The target is MraZ, a transcriptional regulator from Roseobacteraceae. Its site is mostly helical, with contributions from strands and loops, and mixes hydrophobic and charged side chains. None of these binders was made or tested, so all structures and binding effects are predictions.

Target sequence: MARVFRGQGRHKVDVKGRVSIPAPFRRVIEACDPDWTEGLQPNLVVHYGTASRMGYPYIECYTIAAADKFDEDIIEKDPGDPEREFLEDYFNAQSTPATVDDNGRLLLSKDIRDLIGLEGEALFVASGETFKIWKPETYESEMAPQMQSVRDRLGGANPKTLLKRRRS

The starting design is an 88-residue minibinder: MKKKKEDKTIKEQYDVVFDKVIKLIEKKGGDKTEEDFKELAKEIKKEVNLNKVSKESVANFVFFLLKNIYGSEAYKYEIGIEVLIKYL

Backbone model:
């Protein structure tokens, strides 16, 4: 699919909270913004509910198309359903619209940076139709033992075998 | 002769979580319920040392596994993960 993020990158965060987005990520954001055309700044959704509600050490950025998919599933739940109320807070309230500026940068507010302890550098990690922003040191300490566990439990098997465990 | 949970390394704590998640997924087709996540929490608490790996790190690892198995459909289990954290 042409609409997925790939790769990762470590980028400097300036004193105002601006950080360059990897150029390939910018193209995905543009492609997935139905209102974007040449000359405009592309839109995305910065979702910080991962940190503020679940305590995860990252925030997750959605393209407009990816956010719309999540919103559609939330709306399909009955009004007043406690699950819908949780998801509306988690995803809709704990997020903010953002743009990629003309210099290819995203502005992260101080409050959002504080949620994940972001200081001088941010790590951008592709995650399918979204990407995550981590404090680099936290990513390294959290992910290493988790990835070692996955690798060992697969026993040398192709990681794509995880997709085979899905049930329809 | 099970290894005591306090004697497991951090990687071995995640091994237990991996196995429990796979068991949950293979149990039955279809959507997993809040009760399934409550049972998962109960099983994890029995065998995982939550002083070595925080419940938030465990929950994130569970979600990571679900995302790798279900792809973009994994977001529908966000509520289940919230339940998991509550009961861990």
């Amino acid at each position: 699919m042409a609409r997925v993020f790939r790769g990762q990158g470590r980028h400097k965060v300036d004193v105002k909270g601006r950080v360059s987005i990897p150029a390939p990520f910018r193209r995905v954001i543009e492609a997935c913004d139905p209102d974007w055309t040449e000359g405009l700044q592309p839109n995305l959704v910065v979702h910080y509910g991962t940190a503020s509600r679940m305590g995860y050490p990252y925030i997750e950025c959605y393209t407009i198309a990816a956010a719309d998919k999540f919103d559609e599933d939330i709306i399909e739940k009955d009004p007043g359903d406690p699950e819908r109320e949780f998801l509306e807070d988690y995803f809709n309230a704990q997020s903010t619209p953002a743009t990629v500026d003309d210099n290819g940068r995203l502005l992260l507010s101080k409050d959002i940076r504080d949620l994940i302890g972001l200081e001088g550098e941010a790590l951008f990690v592709a995650s399918g139709e979204t990407f995550k922003i981590w404090k680099p040191e936290t990513y390294e300490s959290e992910m290493a033992p988790q990835m070692q566990s996955v690798r060992d439990r697969l026993g040398g098997a192709n990681p794509k075998t995880l997709l085979k465990r899905r049930r329809s | 002769m099970k290894k005591k949970k306090e004697d497991k390394t951090i990687k071995e704590q995640y091994d237990v979580v991996f196995d429990k998640v796979i068991k949950l997924i293979e149990k039955k087709g279809g959507d997993k319920t809040e009760e399934d996540f409550k049972e998962l929490a109960k099983e994890i608490k029995k065998e995982v040392n939550l002083n070595k790996v925080s419940k938030e790190s465990v929950a994130n690892f569970v979600f990571f596994l679900l995302k790798n198995i279900y792809g973009s459909e994994a977001y529908k289990y966000e509520i289940g993960i919230e339940v998991l954290i509550k009961y861990l």

Every mutation is in the binder. Each variant is built on and compared with the parent sequence, the best design so far, which changes only where stated.

## Variant 1

Q: What do Asn60Ile in helix 3 and Ile79Asp in helix 4 do together?

A: They are predicted to weaken binding greatly. In the parent, Asn60 hydrogen-bonds to target Tyr58, and Ile79 rests against target Glu83, Phe86 and Leu87. The variant has no reliable placement. Losing the hydrogen bond or putting an acid near target Glu83 could be responsible.

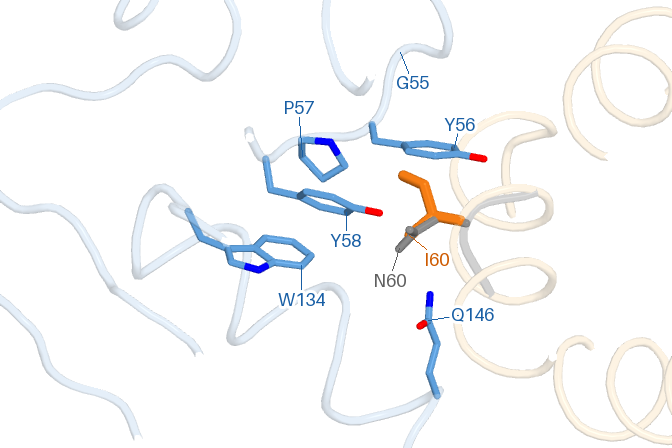
Asn60Ile overlaid on the parent pose, with the old side chain gray, the new one orange, and target residues including Tyr56 and Tyr58 blue. In every panel, a dashed line is a polar contact in that particular model; the text goes by what most predictions agree on, which may be fewer bonds.

## Variant 2

Q: How does Phe18Met in helix 1 fare?

A: Computed binding goes down. The original ring lies against target Val150 and Arg153. Flexible methionine may fill that space less well, though its contacts are uncertain.

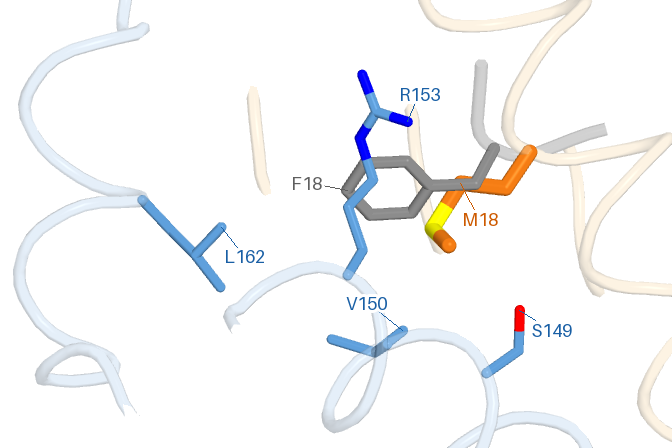
Phe18Met beside target Val150 and Arg153.

## Variant 3

Q: What follows from Tyr14Gln in helix 1 with Phe63Leu in helix 3?

A: Predicted affinity decreases sharply, and the binder's position becomes uncertain. Tyr14 covers target Pro145 and Gln146, whereas Phe63 only grazes target Tyr56 and Tyr58. Both mutations remove aromatic rings, and their effects cannot be separated.

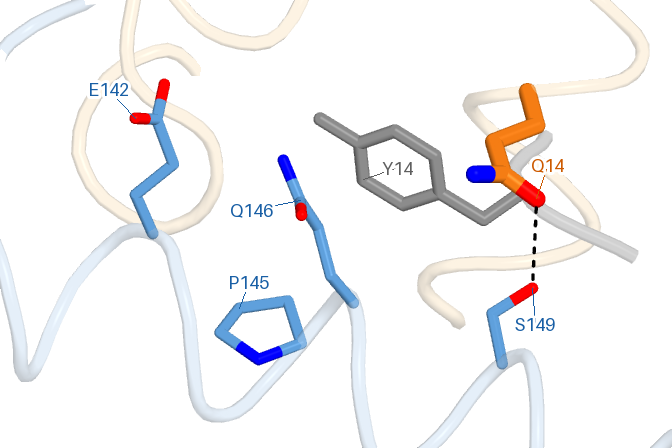
Tyr14Gln beside target Pro145, Gln146 and Ser149.

## Variant 4

Q: What happens when Asp15Lys in helix 1 accompanies Phe64Leu in helix 3?

A: The design is far less likely to bind, by the model. Asp15 hydrogen-bonds to target Ser149 and lies against target Arg153, while Phe64 meets target Met147. Lysine might repel the arginine and leucine might fit poorly, but no dependable structure distinguishes these possibilities.

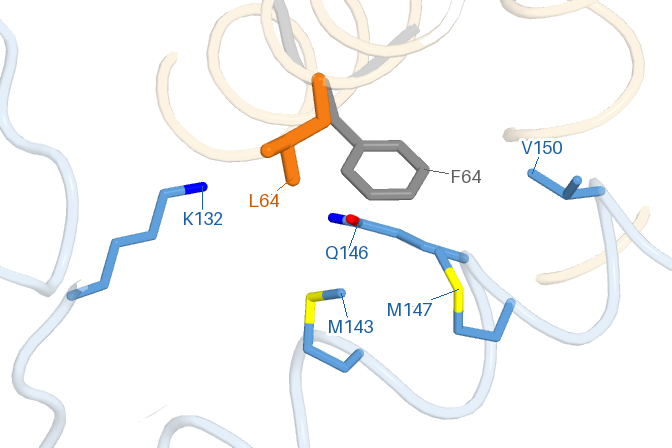
Phe64Leu overlaid on the parent pose near target Met143 and Met147.

## Variant 5

Q: What does Phe64Ile do alone?

A: Computed binding drops steeply, leaving no trustworthy pose. Isoleucine is still hydrophobic, so the contact with target Met147 probably depends on the reach or flat shape of phenylalanine.

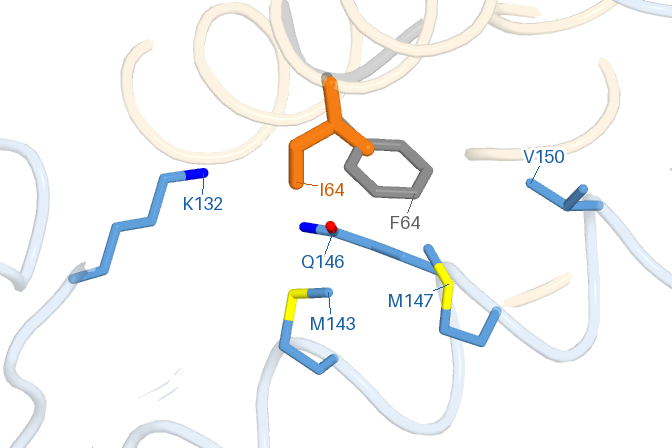
Phe64Ile beside target Met143, Met147 and Val150.

## Variant 6

Q: How do Lys11Gln in helix 1 and Ile81Met in helix 4 affect the design?

A: Predicted affinity is essentially unchanged, and neither mutation is kept. The lysine's salt bridge to target Asp152 becomes a hydrogen bond from glutamine, which may partly substitute. Ile81 sits against target Met54, which the new methionine only brushes.

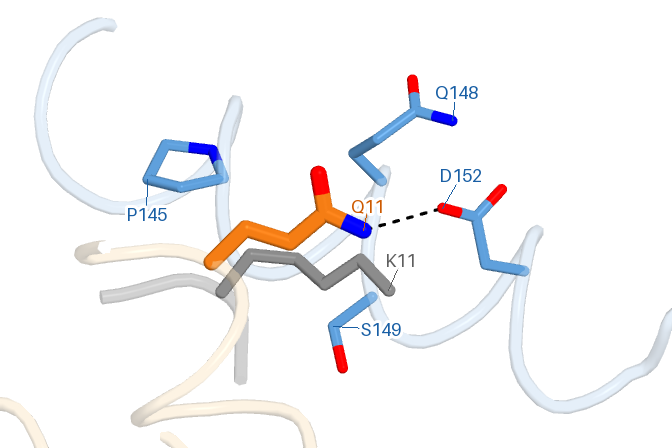
Lys11Gln beside target Gln148, Ser149 and Asp152.

## Variant 7

Q: What is the effect of Lys67Gln in helix 3?

A: It is predicted to strengthen binding and joins the parent sequence. Lys67 forms a salt bridge with target Glu60 and a hydrogen bond with target Ser127, but sits near the positive target Lys132. Glutamine gives up both bonds and hydrogen-bonds to that lysine instead. Relief of charge repulsion plausibly outweighs the losses.

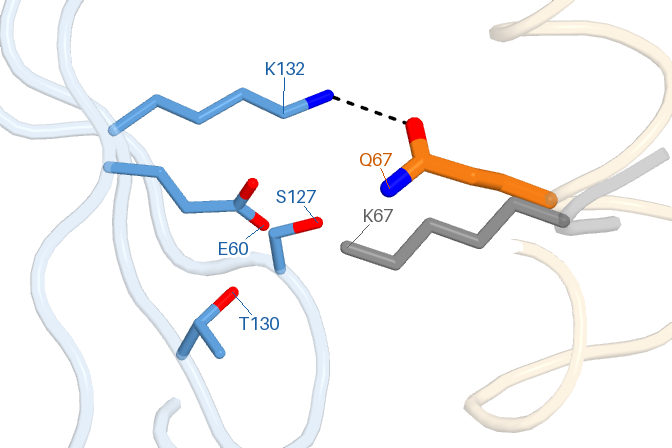
Lys67Gln beside target Glu60, Ser127 and Lys132.

## Variant 8

Q: How does Tyr75Thr in helix 4 compare with the parent?

A: The modelled interface deteriorates. Tyrosine lies against target Phe70 and hydrogen-bonds to target Asp73. Threonine makes only marginal contact with the aspartate and seems too short for either role.

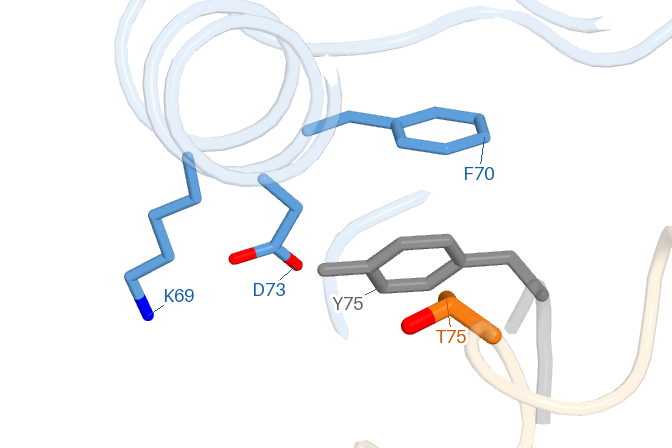
Tyr75Thr beside target Phe70 and Asp73.

## Variant 9

Q: What does Ile79Lys in helix 4 do?

A: Predicted affinity increases greatly, and the mutation is carried forward. Isoleucine contacts target Glu83, Phe86 and Leu87. Lysine retains only the phenylalanine, which binder Glu78 now also reaches. A positive charge may suit the neighbourhood of target Glu83, but no salt bridge appears, and the contacts do not explain so large a gain.

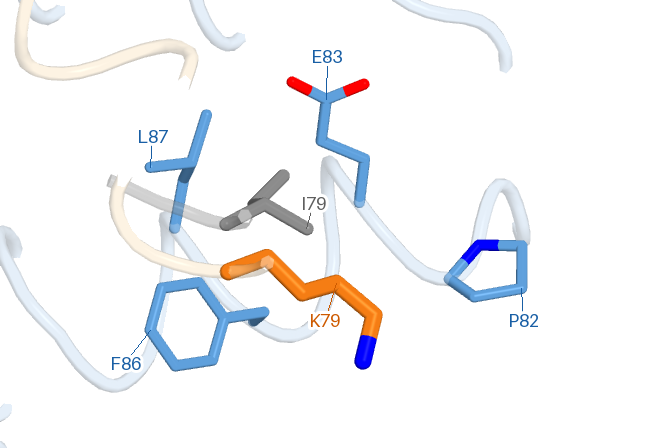
Ile79Lys beside target Glu83, Phe86 and Leu87.

## Variant 10

Q: What comes of Gly30Lys in a loop together with Phe63Lys in helix 3?

A: Computed binding goes up, and both enter the parent sequence. Lys30 lightly touches target Arg166, where glycine had no steady contact, and Lys63 leans on target Tyr56 as phenylalanine did. Meanwhile, binder Ile22 and Glu26 lose their packing and salt bridge, respectively, with target Arg165, and binder Asn60 loses its hydrogen bond to target Tyr58. These changes leave the gain unexplained, and neither mutation can be credited alone.

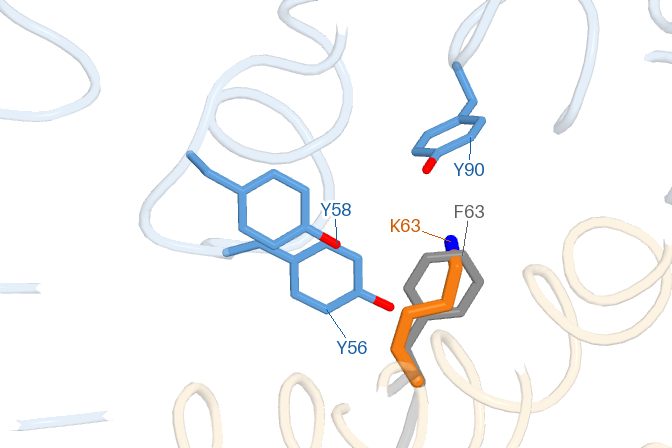
Phe63Lys beside target Tyr56, Tyr58 and Tyr90.

## Variant 11

Q: How does the design respond to Asn60Phe in helix 3?

A: By the model, it is much less likely to bind. The small, polar asparagine fits against a target loop at Tyr56 and Pro57. A bulky ring may crowd that loop, although the variant cannot be placed reliably.

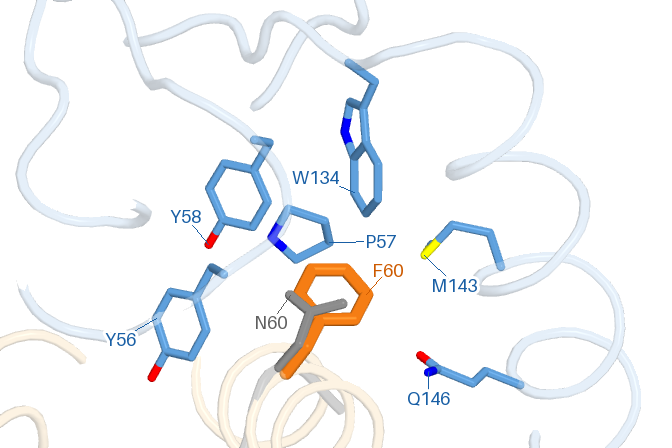
Asn60Phe beside target Tyr56, Pro57 and Tyr58.

## Variant 12

Q: What results from Ile81Lys in helix 4?

A: Predicted affinity falls sharply, with no settled binding arrangement. Isoleucine makes a hydrophobic contact with target Met54. Since methionine is tolerated here in variant 6, lysine's charge is the likelier problem than the loss of isoleucine's exact shape.

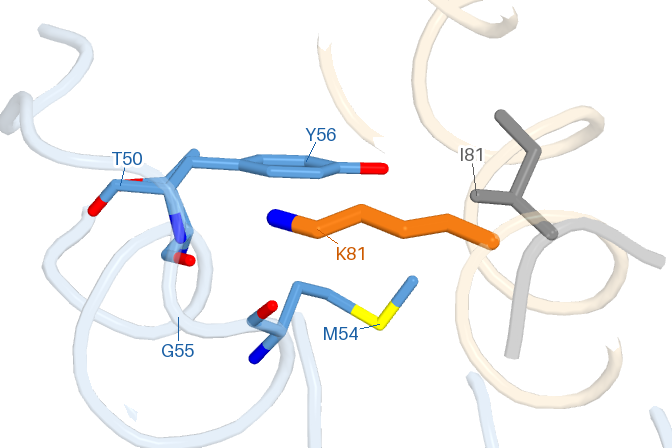
Ile81Lys overlaid on the parent pose near target Met54 and Tyr56.

## Variant 13

Q: What does Ile22Asp in helix 1 change?

A: Computed binding goes down markedly, and the pose is uncertain. Ile22 only skims target Leu162 and Arg165, so direct contacts explain little. Aspartate, charged and poor at forming helices, might disturb the binder's own structure.

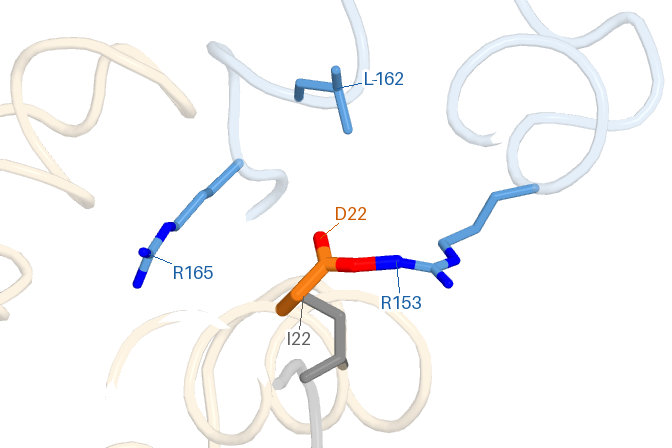
Ile22Asp beside target Arg153, Leu162 and Arg165.

## Variant 14

Q: How does Phe18Trp in helix 1 fare?

A: It is predicted to weaken binding severely. Phenylalanine nestles against target Val150, Arg153 and Leu154, while tryptophan yields no convincing complex. Together with Phe18Met, this suggests a space that suits phenylalanine's particular size and shape.

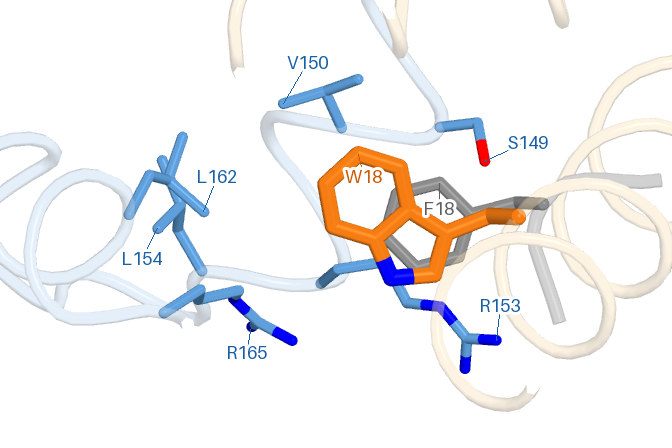
Phe18Trp beside target Val150, Arg153 and Leu154.

## Variant 15

Q: What happens with Tyr75Met in helix 4?

A: The modelled interface deteriorates greatly. Methionine keeps the contact with target Phe70 but loses the hydrogen bond to target Asp73. Binder Glu78 also loses its packing with target Phe86 and its hydrogen bond to target Tyr90. Both replacements of Tyr75 lack the bond to the aspartate, suggesting that a hydroxyl held at the end of a ring matters.

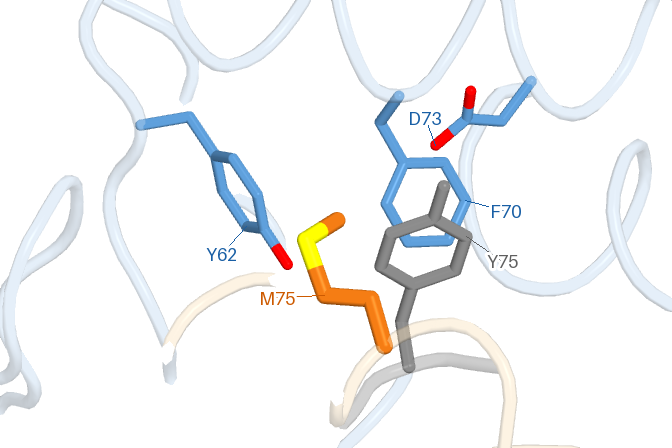
Tyr75Met beside target Tyr62, Phe70 and Asp73.

## Variant 16

Q: What do Asp19Lys in helix 1 and Ala59Val in helix 3 do together?

A: Predicted affinity decreases steeply, and the new contacts are unresolved. Asp19 forms a salt bridge with target Arg153, while Ala59 scarcely reaches target Tyr56. Charge reversal could turn attraction into repulsion, but valine's added bulk may also contribute.

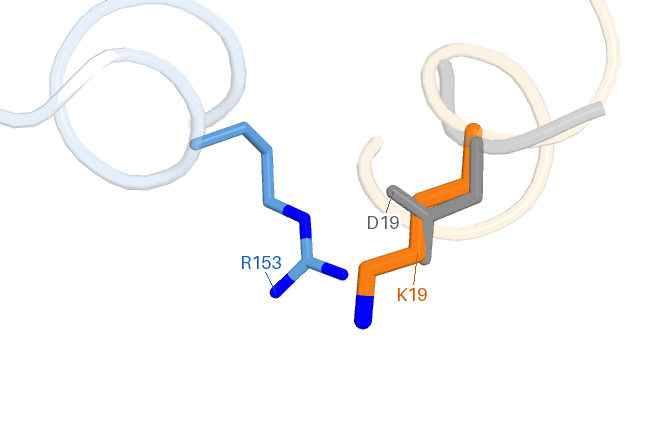
Asp19Lys overlaid on the parent pose near target Arg153.

## Variant 17

Q: What is the effect of Glu78Val in helix 4?

A: Computed binding falls a long way, with no credible docked structure. Glutamate hydrogen-bonds to target Tyr56 and Tyr90 while touching target Met54 and Phe86. Short, nonpolar valine cannot make those bonds, which probably accounts for the loss.

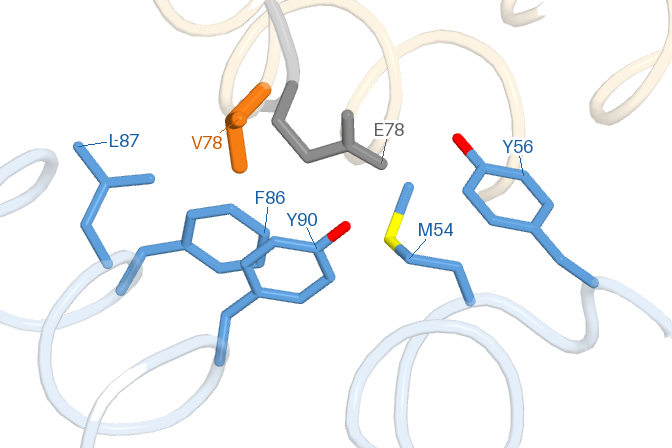
Glu78Val overlaid on the parent pose near target Met54, Tyr56, Phe86 and Tyr90.

## Variant 18

Q: How does Tyr14Thr in helix 1 compare with the parent?

A: The model finds it far less likely to bind and cannot position it reliably. Tyrosine covers target Pro145 and Gln146 and hydrogen-bonds to the latter. Threonine also has a hydroxyl, but probably lacks the necessary surface and reach, a reading consistent with variant 3.

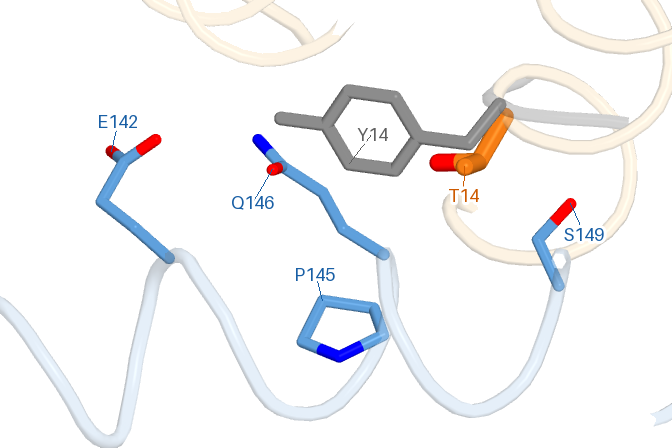
Tyr14Thr overlaid on the parent pose near target Pro145 and Gln146.

## What the predictions favor

The best design carries Gly30Lys, Phe63Lys, Lys67Gln and Ile79Lys. It is predicted to bind far better than the starting design, and its interface is modelled with confidence.

Final sequence: MKKKKEDKTIKEQYDVVFDKVIKLIEKKGKDKTEEDFKELAKEIKKEVNLNKVSKESVANFVKFLLQNIYGSEAYKYEKGIEVLIKYL

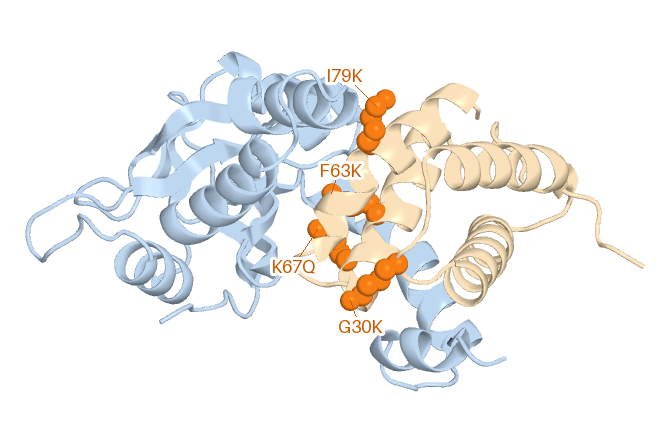
The final complex, with the target pale blue, the binder pale orange and side chains that differ from the start as orange spheres.

On binder helix 1, the predictions favor Tyr14 against target Pro145 and Gln146, and Phe18 against target Val150, Arg153 and Leu154. Binder Asp15 and Asp19 appear to complement target Arg153, although each is changed only alongside another mutation. Binder Ile22 is preferred over aspartate despite its marginal contacts.

On helix 3, they favor compact Asn60 beside the target loop, aromatic Phe64 near target Met143, and neutral Gln67 facing target Lys132. On helix 4, they favor Tyr75 bonded to target Asp73, Glu78 linking target Tyr56 and Tyr90, lysine at position 79, and a hydrophobic side chain at position 81 beside target Met54. Binder Lys30 and Lys63 are supported only as a pair.

The predictions argue against reshaping the aromatic side chains at binder positions 14, 18, 64 and 75, placing a bulky hydrophobic residue at 60, putting lysine at 67 or 81, or removing the hydrogen-bonding carboxylate at 78.